The target is bacterial holo-[acyl-carrier-protein] synthase.

Target sequence: MSTHKIKKPGIMVAGIGVDIVSVQRIRKLSEKWPLHFGNKIFTDAEIEYCTSKTGSAVFQSFAVRFAAKEAFKKALTAAGKNLFLNWKDVWVAHSKDDVPVLQFSNRLKNETAHWRFHVSLSHESTVAVAVVLIETKD

Starting minibinder: NELLDFIDEEVDNGTEDDATWYVKLLIRILAQDIRNGEPFADGEYALKIIKKFLKKYPDSKDYDTISRALEFLEKN

Predicted complex (target, then binder):
């Protein structure tokens, strides 16, 4: 006779997405189109945060936030969600501990309410990478 | 339109990889504007840039994706 195992509350990975962005491509675009590029893709809070940096860190910060938006879209697709996304529907913010977190527009809140999202960001002088992982809340 | 002039120059004079990235970005911007009911300024110019990319890079790994996106954009 088999015994019943206690079923743990399941945390399942619903999707994962990764994106790599060239810092130079972001730099060239932002230098040629500073007002319209930023406003089309980034929230005012993201722009304020990135432009508070100095030198190449400005473009590294923009590049990794672009990568986060792209990784989020890829993670949703992997989770079986093919949603239309405006660029500003998802953005990087920071928690109380200065840890990057994703925040969402009202348009996305109902679609994302039953999932937990994790983001990790890394960048160097030439490349930026972001990973987004989606967990179920079983 | 300074964004379109920049992307047009990258298609003409940039690497295939850079041109591909910027053309995909342009497509994403146009698609966002259409879905939000906002016409993109200089839409005919934007479409010409995408068509030029496809003519210049017929063997691109992204050819089919970009071509399908162009068909969608032309209908809207």
């Amino acid at each position: 006779m088999s015994t019943h195992k206690i079923k743990k509350p399941g945390i399942m990975v619903a999707g994962i997405g990764v994106d790599i962005v060239s810092v130079q491509r972001i730099r060239k675009l932002s230098e040629k189109w500073p007002l319209h590029f930023g406003n089309k893709i980034f929230t005012d809070a993201e722009i304020e945060y990135c432009t508070s940096k100095t030198g190449s860190a400005v473009f590294q910060s923009f590049a990794v936030r672009f990568a986060a938006k792209e990784a989020f879209k890829k993670a949703l697709t992997a989770a079986g969600k093919n949603l239309f996304l405006n660029w500003k529907d998802v953005w990087v913010a920071h928690s109380k501990d200065d840890v990057p977190v994703l925040q969402f527009s009202n348009r996305l809140k109902n679609e994302t309410a039953h999932w937990r999202f994790h983001v990790s960001l890394s960048h160097e002088s030439t490349v930026a990478v972001a990973v987004v992982l989606i967990e179920t809340k079983d | 339109n300074e964004l379109l002039d920049f992307i047009d120059e990258e298609v003409d004079n940039g690497t295939e990889d850079d041109a591909t990235w910027y053309v995909k970005l342009l497509i994403r911007i146009l698609a966002q504007d259409i879905r939000n009911g906002e016409p993109f300024a200089d839409g005919e110019y934007a479409l010409k840039i995408i068509k030029k990319f496809l003519k210049k890079y017929p063997d691109s790994k992204d050819y089919d994706t970009i071509s399908r996106a162009l068909e969608f954009l032309e209908k809207n």

All structures and binding effects here are computed, with each outcome inferred from a predicted complex and none measured.

## Variant 1: positions 3, 21 and 36

Q: In the binder's first helix, L3 rests on the target's W33. In its second, W21 lies against target R25, I26 and F66, and N36 hydrogen-bonds to target N86. What follows from L to D at position 3, W to D at position 21 and N to A at position 36?

A: The variant is predicted to bind much more weakly and is dropped. D3 moves to target P34, H36 and F37, D21 keeps only R25, now as a salt bridge, and A36 loses contact. The new polar bonds probably cannot repay the lost hydrophobic packing.

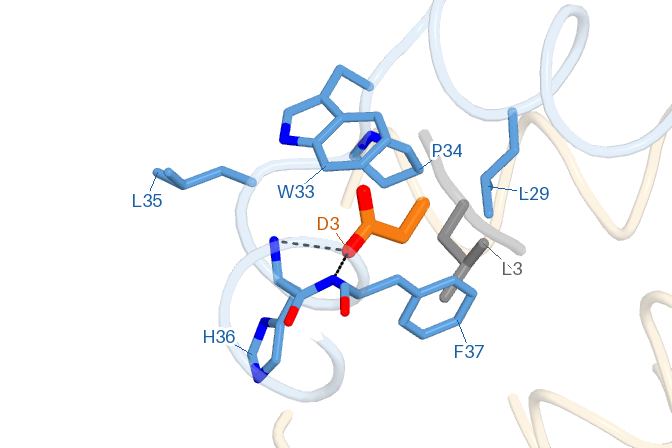
L to D at position 3 near target W33, P34, H36 and F37, with the old side chain gray, the new one orange and target residues blue. The close-ups each come from a single predicted structure, whose polar contacts are dashed; some don't hold up in repeat predictions, and the text doesn't count them.

## Variant 2: positions 17, 28 and 32

Q: Along the binder's second helix, D17 grazes target R25, R28 pairs with target E70 and leans on W87, and Q32 meets target N86 and W87. How do D to A at position 17, R to Q at position 28 and Q to E at position 32 fare?

A: Predicted binding is about the same, so the starting sequence remains the working design. A17 stays marginal, Q28 hydrogen-bonds to E70, and E32 keeps the bond to W87's backbone. Similar polar contacts seem to substitute for the old ones.

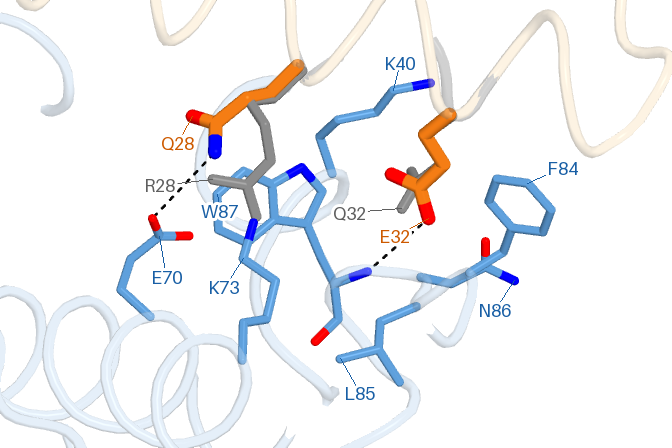
R to Q at position 28 and Q to E at position 32, with target E70, N86 and W87.

## Variant 3: positions 2, 32 and 41

Q: Binder E2 skims target K32 and W33, Q32 bonds to the backbone of target W87, and the binder's loop residue A41 has no regular partner. What about E to A at position 2, Q to E at position 32 and A to E at position 41?

A: Predicted binding hardly moves, and nothing is kept. E32 adds a hydrogen bond to W87 but otherwise sits like glutamine, while the other mutations remain peripheral.

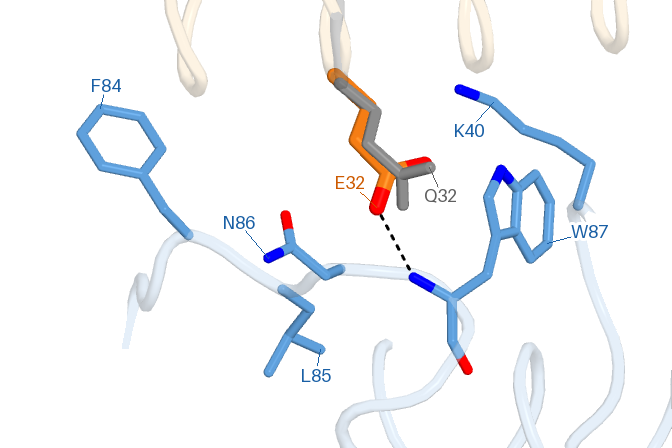
Q to E at position 32 beside target N86 and W87.

## Variant 4: positions 25, 28 and 29

Q: Midway along the binder's second helix, L25 touches target L29, F66 and W87, R28 pairs with target E70, and I29 lies against target K40. What comes of L to V at position 25, R to Q at position 28 and I to V at position 29?

A: This variant is predicted to bind more tightly and becomes the working design. V25 retains L29 and W87, Q28 hydrogen-bonds to the backbone of target L85, and V29 reaches target W33 and W87. Binder W21 gains target L29 and A31 gains target F84, although E10 loses its salt bridge. Shorter side chains may let the helix settle against the target's aromatic rings, but no single mutation can be credited.

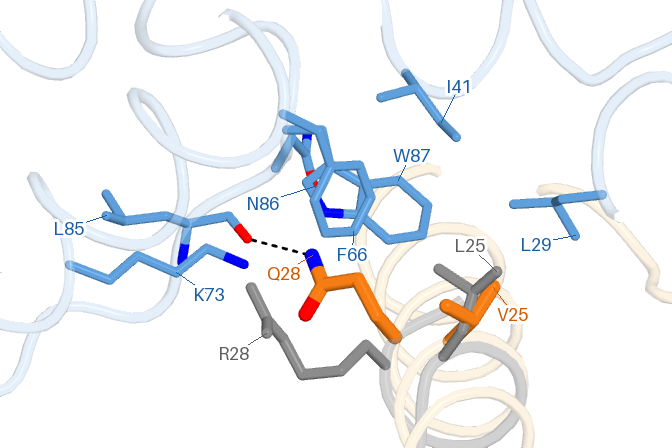
L to V at position 25 and R to Q at position 28, among target L29, F66, L85 and W87.

## Variant 5: positions 2, 17 and 33

Q: Binder E2 and D17 only brush the target, whereas D33, in the second helix, forms a salt bridge with target K40. What happens with E to K at position 2, D to E at position 17 and D to V at position 33?

A: No real change in binding is predicted, and the working design stands. K2 and E17 remain at the fringe, and V33 loses K40. That salt bridge appears dispensable, perhaps because water competes for both charges.

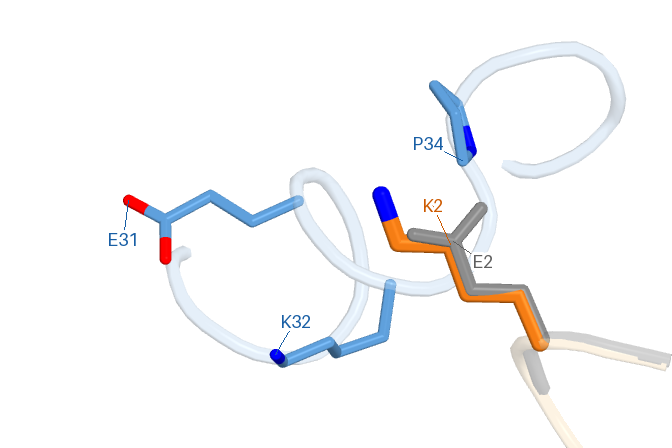
E to K at position 2 near target E31, K32 and P34.

## Variant 6: positions 3, 29 and 32

Q: Binder L3 and V29 both touch target W33, and Q32 bonds to the backbone of target W87. Where do L to A at position 3, V to F at position 29 and Q to I at position 32 lead?

A: Weaker binding is predicted, so all are discarded. A3 still meets W33, F29 spreads toward target H36, K40 and I41, and I32 lies against target F84 and W87 without a hydrogen bond. Binder Y22 and Q28 also lose their bonds to the target's backbone, suggesting that the helix sits less well.

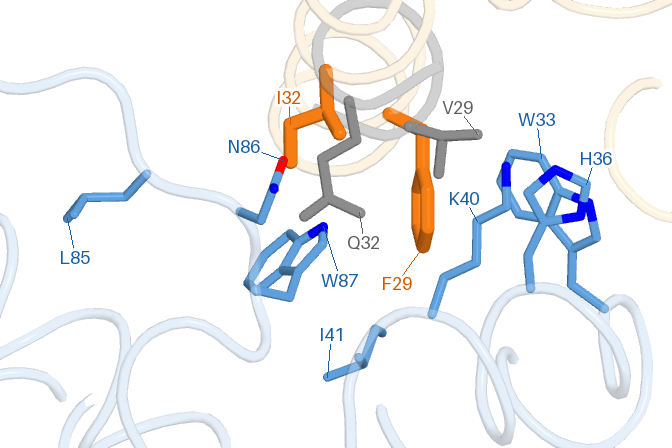
V to F at position 29 and Q to I at position 32, with target W33, H36, K40, I41 and W87.

## Variant 7: positions 2, 25 and 31

Q: Binder E2 is at the rim, V25 nestles against target L29 and W87, and A31, further along the second helix, touches target F84. What do E to W at position 2, V to W at position 25 and A to V at position 31 do?

A: The variant is predicted to bind far more weakly and is set aside. W2 stays marginal and W25 adds target W33, I41 and F66, but V31 only grazes F84. Binder Q28 loses its backbone partner and V29 loses W33. The extra bulk plausibly displaces its neighbours.

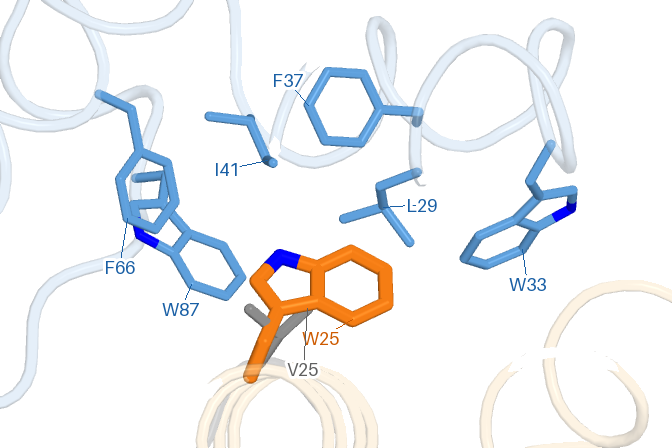
V to W at position 25 among target L29, W33, I41, F66 and W87.

## Variant 8: positions 4, 32 and 38

Q: Binder L4 has no lasting target contact, Q32 meets target N86 and W87, and E38, in a binder loop, pairs with target K40. What is the effect of L to I at position 4, Q to E at position 32 and E to I at position 38?

A: Predicted binding stays level, and the working design is unchanged. Neither isoleucine engages the target. E32 keeps the bond to W87's backbone and takes over the salt bridge with K40, which may offset the loss of E38.

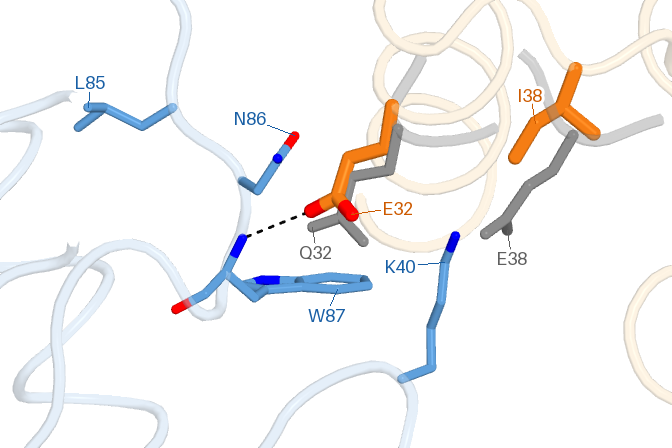
Q to E at position 32 and E to I at position 38, with target K40, N86 and W87.

## Variant 9: positions 25, 29 and 33

Q: Binder V25 and V29 share target W87, and D33 pairs with target K40. How does the complex respond to V to I at position 25, V to M at position 29 and D to T at position 33?

A: Binding is predicted to be much the same, so none is adopted. I25 adds target F66, M29 holds target W33 and W87, and T33 releases K40. There seems to be room here for modestly larger aliphatic side chains.

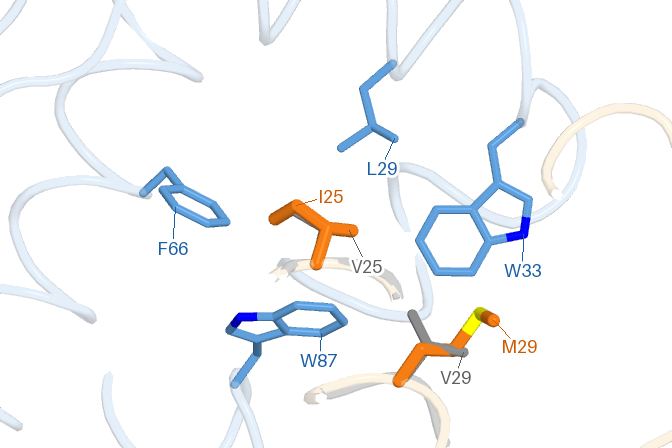
V to I at position 25 and V to M at position 29, with target L29, W33, F66 and W87.

## Variant 10: positions 17, 32 and 49

Q: Binder D17 skims target R25, Q32 meets target N86 and W87, and I49, in the third helix, has no regular target partner. What follows from D to A at position 17, Q to E at position 32 and I to V at position 49?

A: Tighter binding is predicted, and all three enter the working design. A17 and V49 gain no contacts, while E32 touches target F84 and N86 and keeps the bond to W87's backbone. Binder F6 regains target L29, and E10 regains its salt bridge with target K28. The first helix may be better seated, but the contacts do not reveal why, and earlier variants carrying E32 showed no gain.

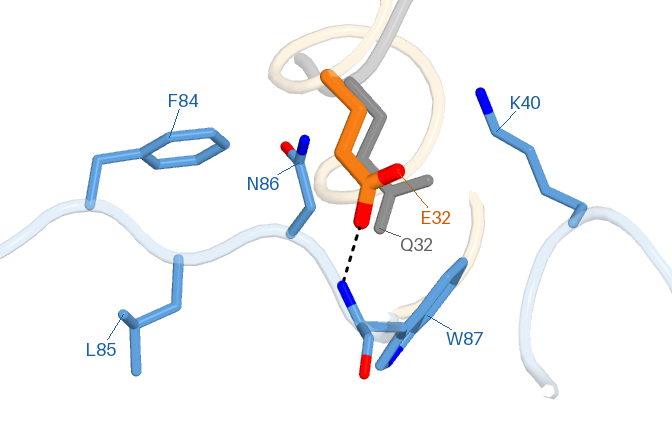
Q to E at position 32 beside target F84, N86 and W87.

## Variant 11: positions 10, 35 and 36

Q: Binder E10 pairs with target K28. Late in the second helix, R35 bonds to target F84's backbone, pairs with D89 and lies against R107, while N36 only brushes the target. What about E to H at position 10, R to N at position 35 and N to R at position 36?

A: The variant is predicted to bind more weakly and is not kept. H10 loses contact, N35 retains only its packing against F84, and R36 brings positive charge near target K40. Lost salt bridges and added repulsion are likely contributors.

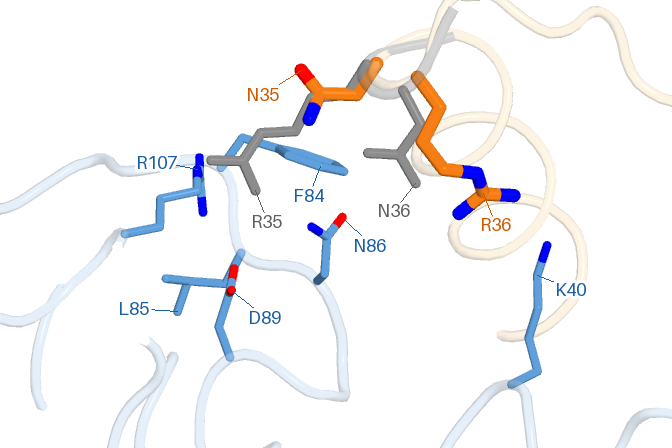
R to N at position 35 and N to R at position 36, with target K40, F84, D89 and R107.

## Variant 12: positions 3, 6 and 10

Q: On the binder's first helix, L3 touches target W33, F6 covers target K28, L29 and K32, and E10 pairs with K28. What comes of L to V at position 3, F to L at position 6 and E to L at position 10?

A: Predicted binding falls sharply, leaving the working design in place. V3 touches K32 and W33, but L6 misses L29 and L10 has no partner. Binder R35 also loses target D89 and R107. Trimming this face probably loosens the wider interface.

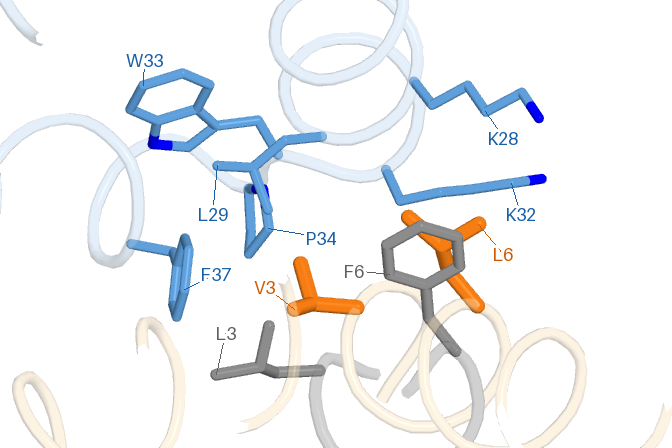
L to V at position 3 and F to L at position 6, with target K28, L29, K32 and W33.

## Variant 13: positions 21, 29 and 35

Q: Binder W21 spans target R25, I26, L29 and F66, V29 touches target W33, K40 and W87, and R35 engages target F84, D89 and R107. How do W to F at position 21, V to H at position 29 and R to Y at position 35 fare?

A: Predicted binding is essentially unchanged, and nothing carries forward. F21 keeps only R25 and F66, H29 adds a hydrogen bond to K40, and Y35 lies against F84 and hydrogen-bonds to R107. Removing a positive charge beside R107 may balance the lost D89 bridge.

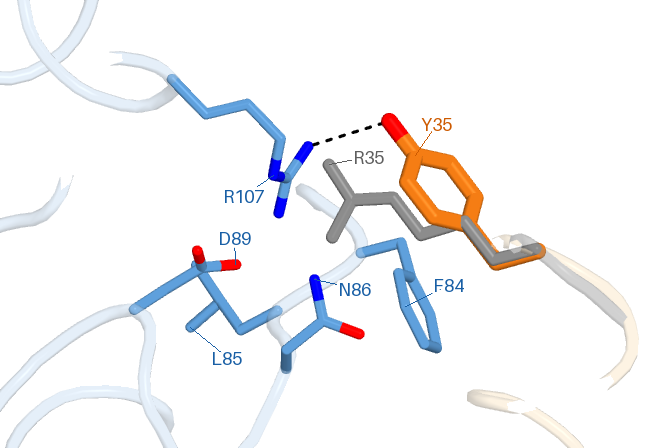
R to Y at position 35 near target F84, D89 and R107.

## Variant 14: positions 21, 28 and 35

Q: Binder Q28 bonds to target L85's backbone and leans on W87, while W21 and R35 sit as just described. What happens with W to F at position 21, Q to R at position 28 and R to Y at position 35?

A: The prediction is for similar binding, so the working design stays. F21 and Y35 repeat their contacts. R28 preserves the L85 bond and pairs with target E70, but also approaches target K73, so attraction and repulsion may cancel.

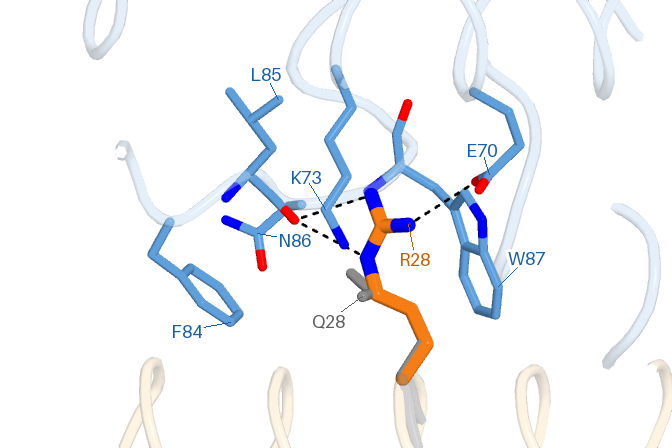
Q to R at position 28 with target E70, K73, L85 and W87.

## Variant 15: positions 21, 25 and 28

Q: Binder W21 covers the patch around target F66, V25 touches target W87, and Q28 meets target L85 and W87. Where do W to F at position 21, V to I at position 25 and Q to G at position 28 lead?

A: Much weaker binding is predicted, and the variant is dropped. F21 holds target R25 and F66, and I25 reaches target L29, F66 and W87, but G28 loses L85 and scarcely reaches W87. Since F21 and I25 were tolerated in other combinations, suspicion falls on glycine, which removes the side chain and tends to destabilize helices.

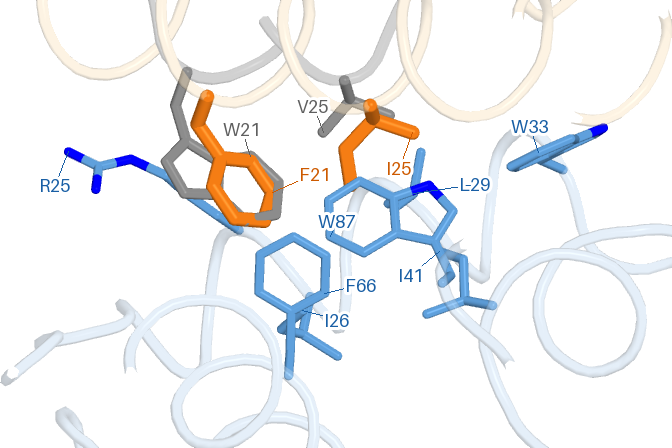
W to F at position 21 and V to I at position 25, among target R25, L29, F66 and W87.

## Variant 16: positions 2, 21 and 32

Q: Binder E2 is peripheral, W21 spans target R25, I26, L29 and F66, and E32 bonds to target W87's backbone. What do E to D at position 2, W to Y at position 21 and E to V at position 32 do?

A: This variant is predicted to bind far more weakly and is discarded. D2 stays marginal, Y21 keeps only R25, and V32 touches the target's loop without hydrogen-bonding to it. Binder Q28 loses its backbone partner too. Tyrosine's hydroxyl may suit the hydrophobic patch poorly, while valine cannot supply the polar anchor.

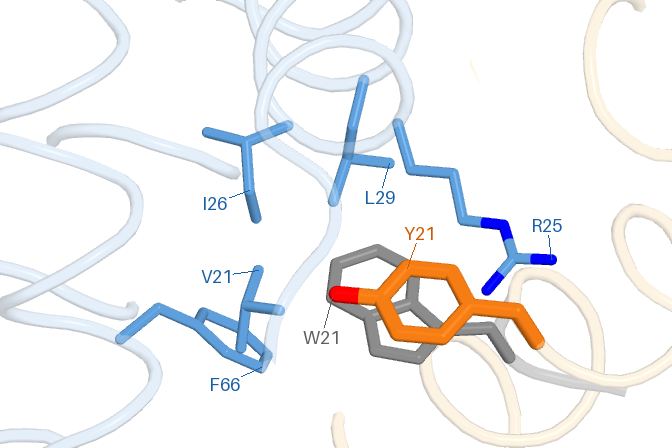
W to Y at position 21 with target R25, I26, L29 and F66.

## Variant 17: positions 21, 25 and 29

Q: Binder W21 lies over target L29 and F66, and V25 and V29 both touch target W87. What is the effect of W to F at position 21, V to M at position 25 and V to F at position 29?

A: Predicted binding weakens greatly, so none is kept. F21 loses target I26 and L29, M25 trades W87 for L29, and F29 adds target I41. Binder D33 and R35 lose their salt bridges. As in variant 6, a phenyl ring at position 29 may crowd the interface, though it is never tested alone.

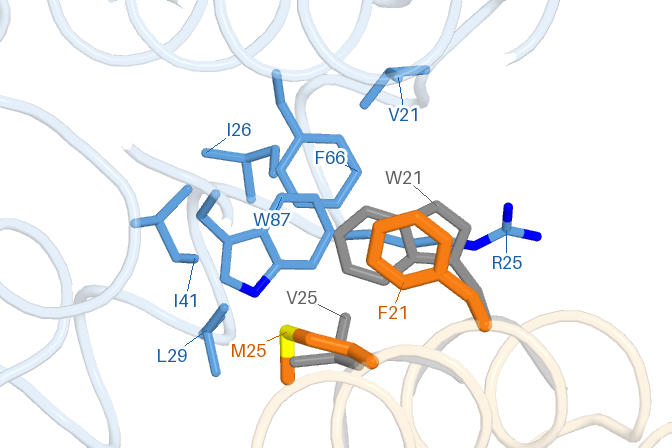
W to F at position 21 and V to M at position 25, with target I26, L29, F66 and W87.

## Variant 18: positions 3, 22 and 35

Q: Binder L3 touches target W33, and R35 engages target F84, D89 and R107. Y22, in the second helix, lies against target R25 and L29 and bonds to R25's backbone. What follows from L to I at position 3, Y to E at position 22 and R to L at position 35?

A: The variant is predicted to bind much more weakly and is left behind. I3 adds target H36, E22 keeps only L29, and L35 only F84. The binder shifts, pulling F6 and E10 away from target K28. Losing hydrogen bonds at both ends of the second helix may let it slide.

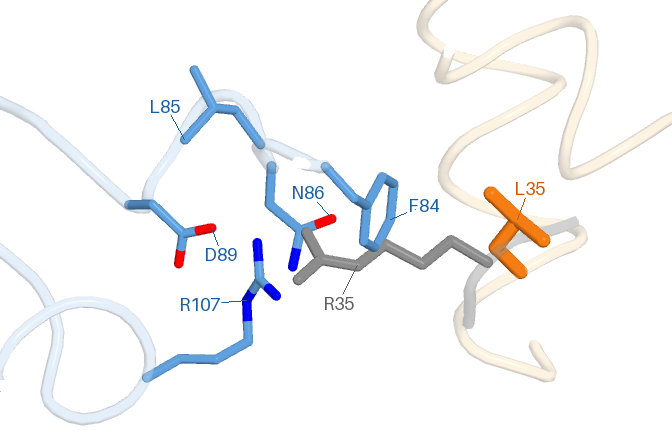
R to L at position 35 near target F84, D89 and R107.

## Variant 19: positions 18, 32 and 36

Q: Binder D18, early in the second helix, pairs with target R25, E32 bonds to target W87's backbone, and N36 skims target N86 and R107. What comes of D to M at position 18, E to S at position 32 and N to Q at position 36?

A: Far weaker binding is predicted, and the working design stands. The binder cannot be placed reliably, so new contacts cannot explain the result. Losing the polar anchors at positions 18 and 32 is one possibility.

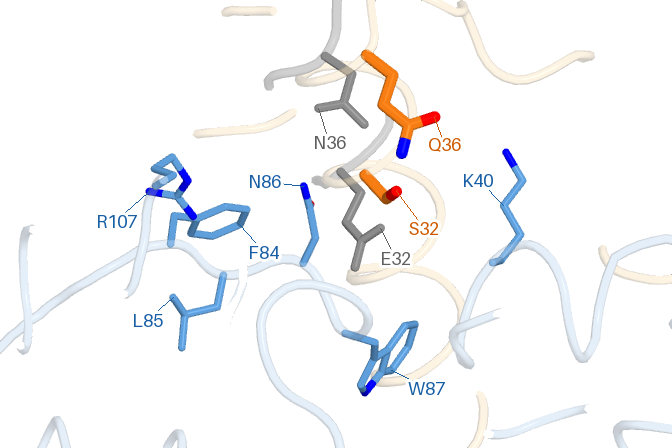
E to S at position 32 and N to Q at position 36, with target N86, W87 and R107.

## What the target wants

The best design overall is variant 10, carrying A17, V25, Q28, V29, E32 and V49. It is predicted to bind far more tightly than the starting minibinder, with a confidently modelled interface.

Final sequence: NELLDFIDEEVDNGTEADATWYVKVLIQVLAEDIRNGEPFADGEYALKVIKKFLKKYPDSKDYDTISRALEFLEKN

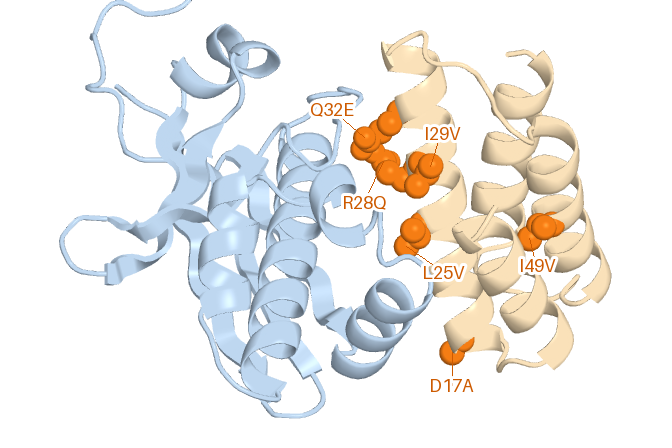
The whole final complex, with the target pale blue, the binder pale orange and side chains that differ from the start as orange spheres.

Because mutations came in groups, preferences at single positions are inferences. The predictions favor a hydrophobic face in which binder L3, F6, W21 and Y22 cover the target's surface from R25 to W33, with W21 also reaching F66. Phenylalanine can be tolerated at position 21. Against target W87, they favor compact side chains at binder positions 25 and 29, with room for isoleucine at 25 and methionine or histidine at 29. A small alanine at 31 fits against target F84.

The target's loop from F84 to D89 appears to want hydrogen-bonding partners: glutamine or arginine at binder position 28, glutamate or glutamine at 32, and arginine or tyrosine at 35. Acidic residues at binder positions 10 and 18 complement target K28 and R25, while positions 2, 17 and 33 are more forgiving.

The predictions disfavor variants with aspartate or tyrosine at binder position 21, tryptophan at 25, phenylalanine at 29 or glycine at 28. They also argue against trimming the first helix's contact face, or giving up the hydrogen bonds that binder positions 22, 28 and 32 make to the target's backbone.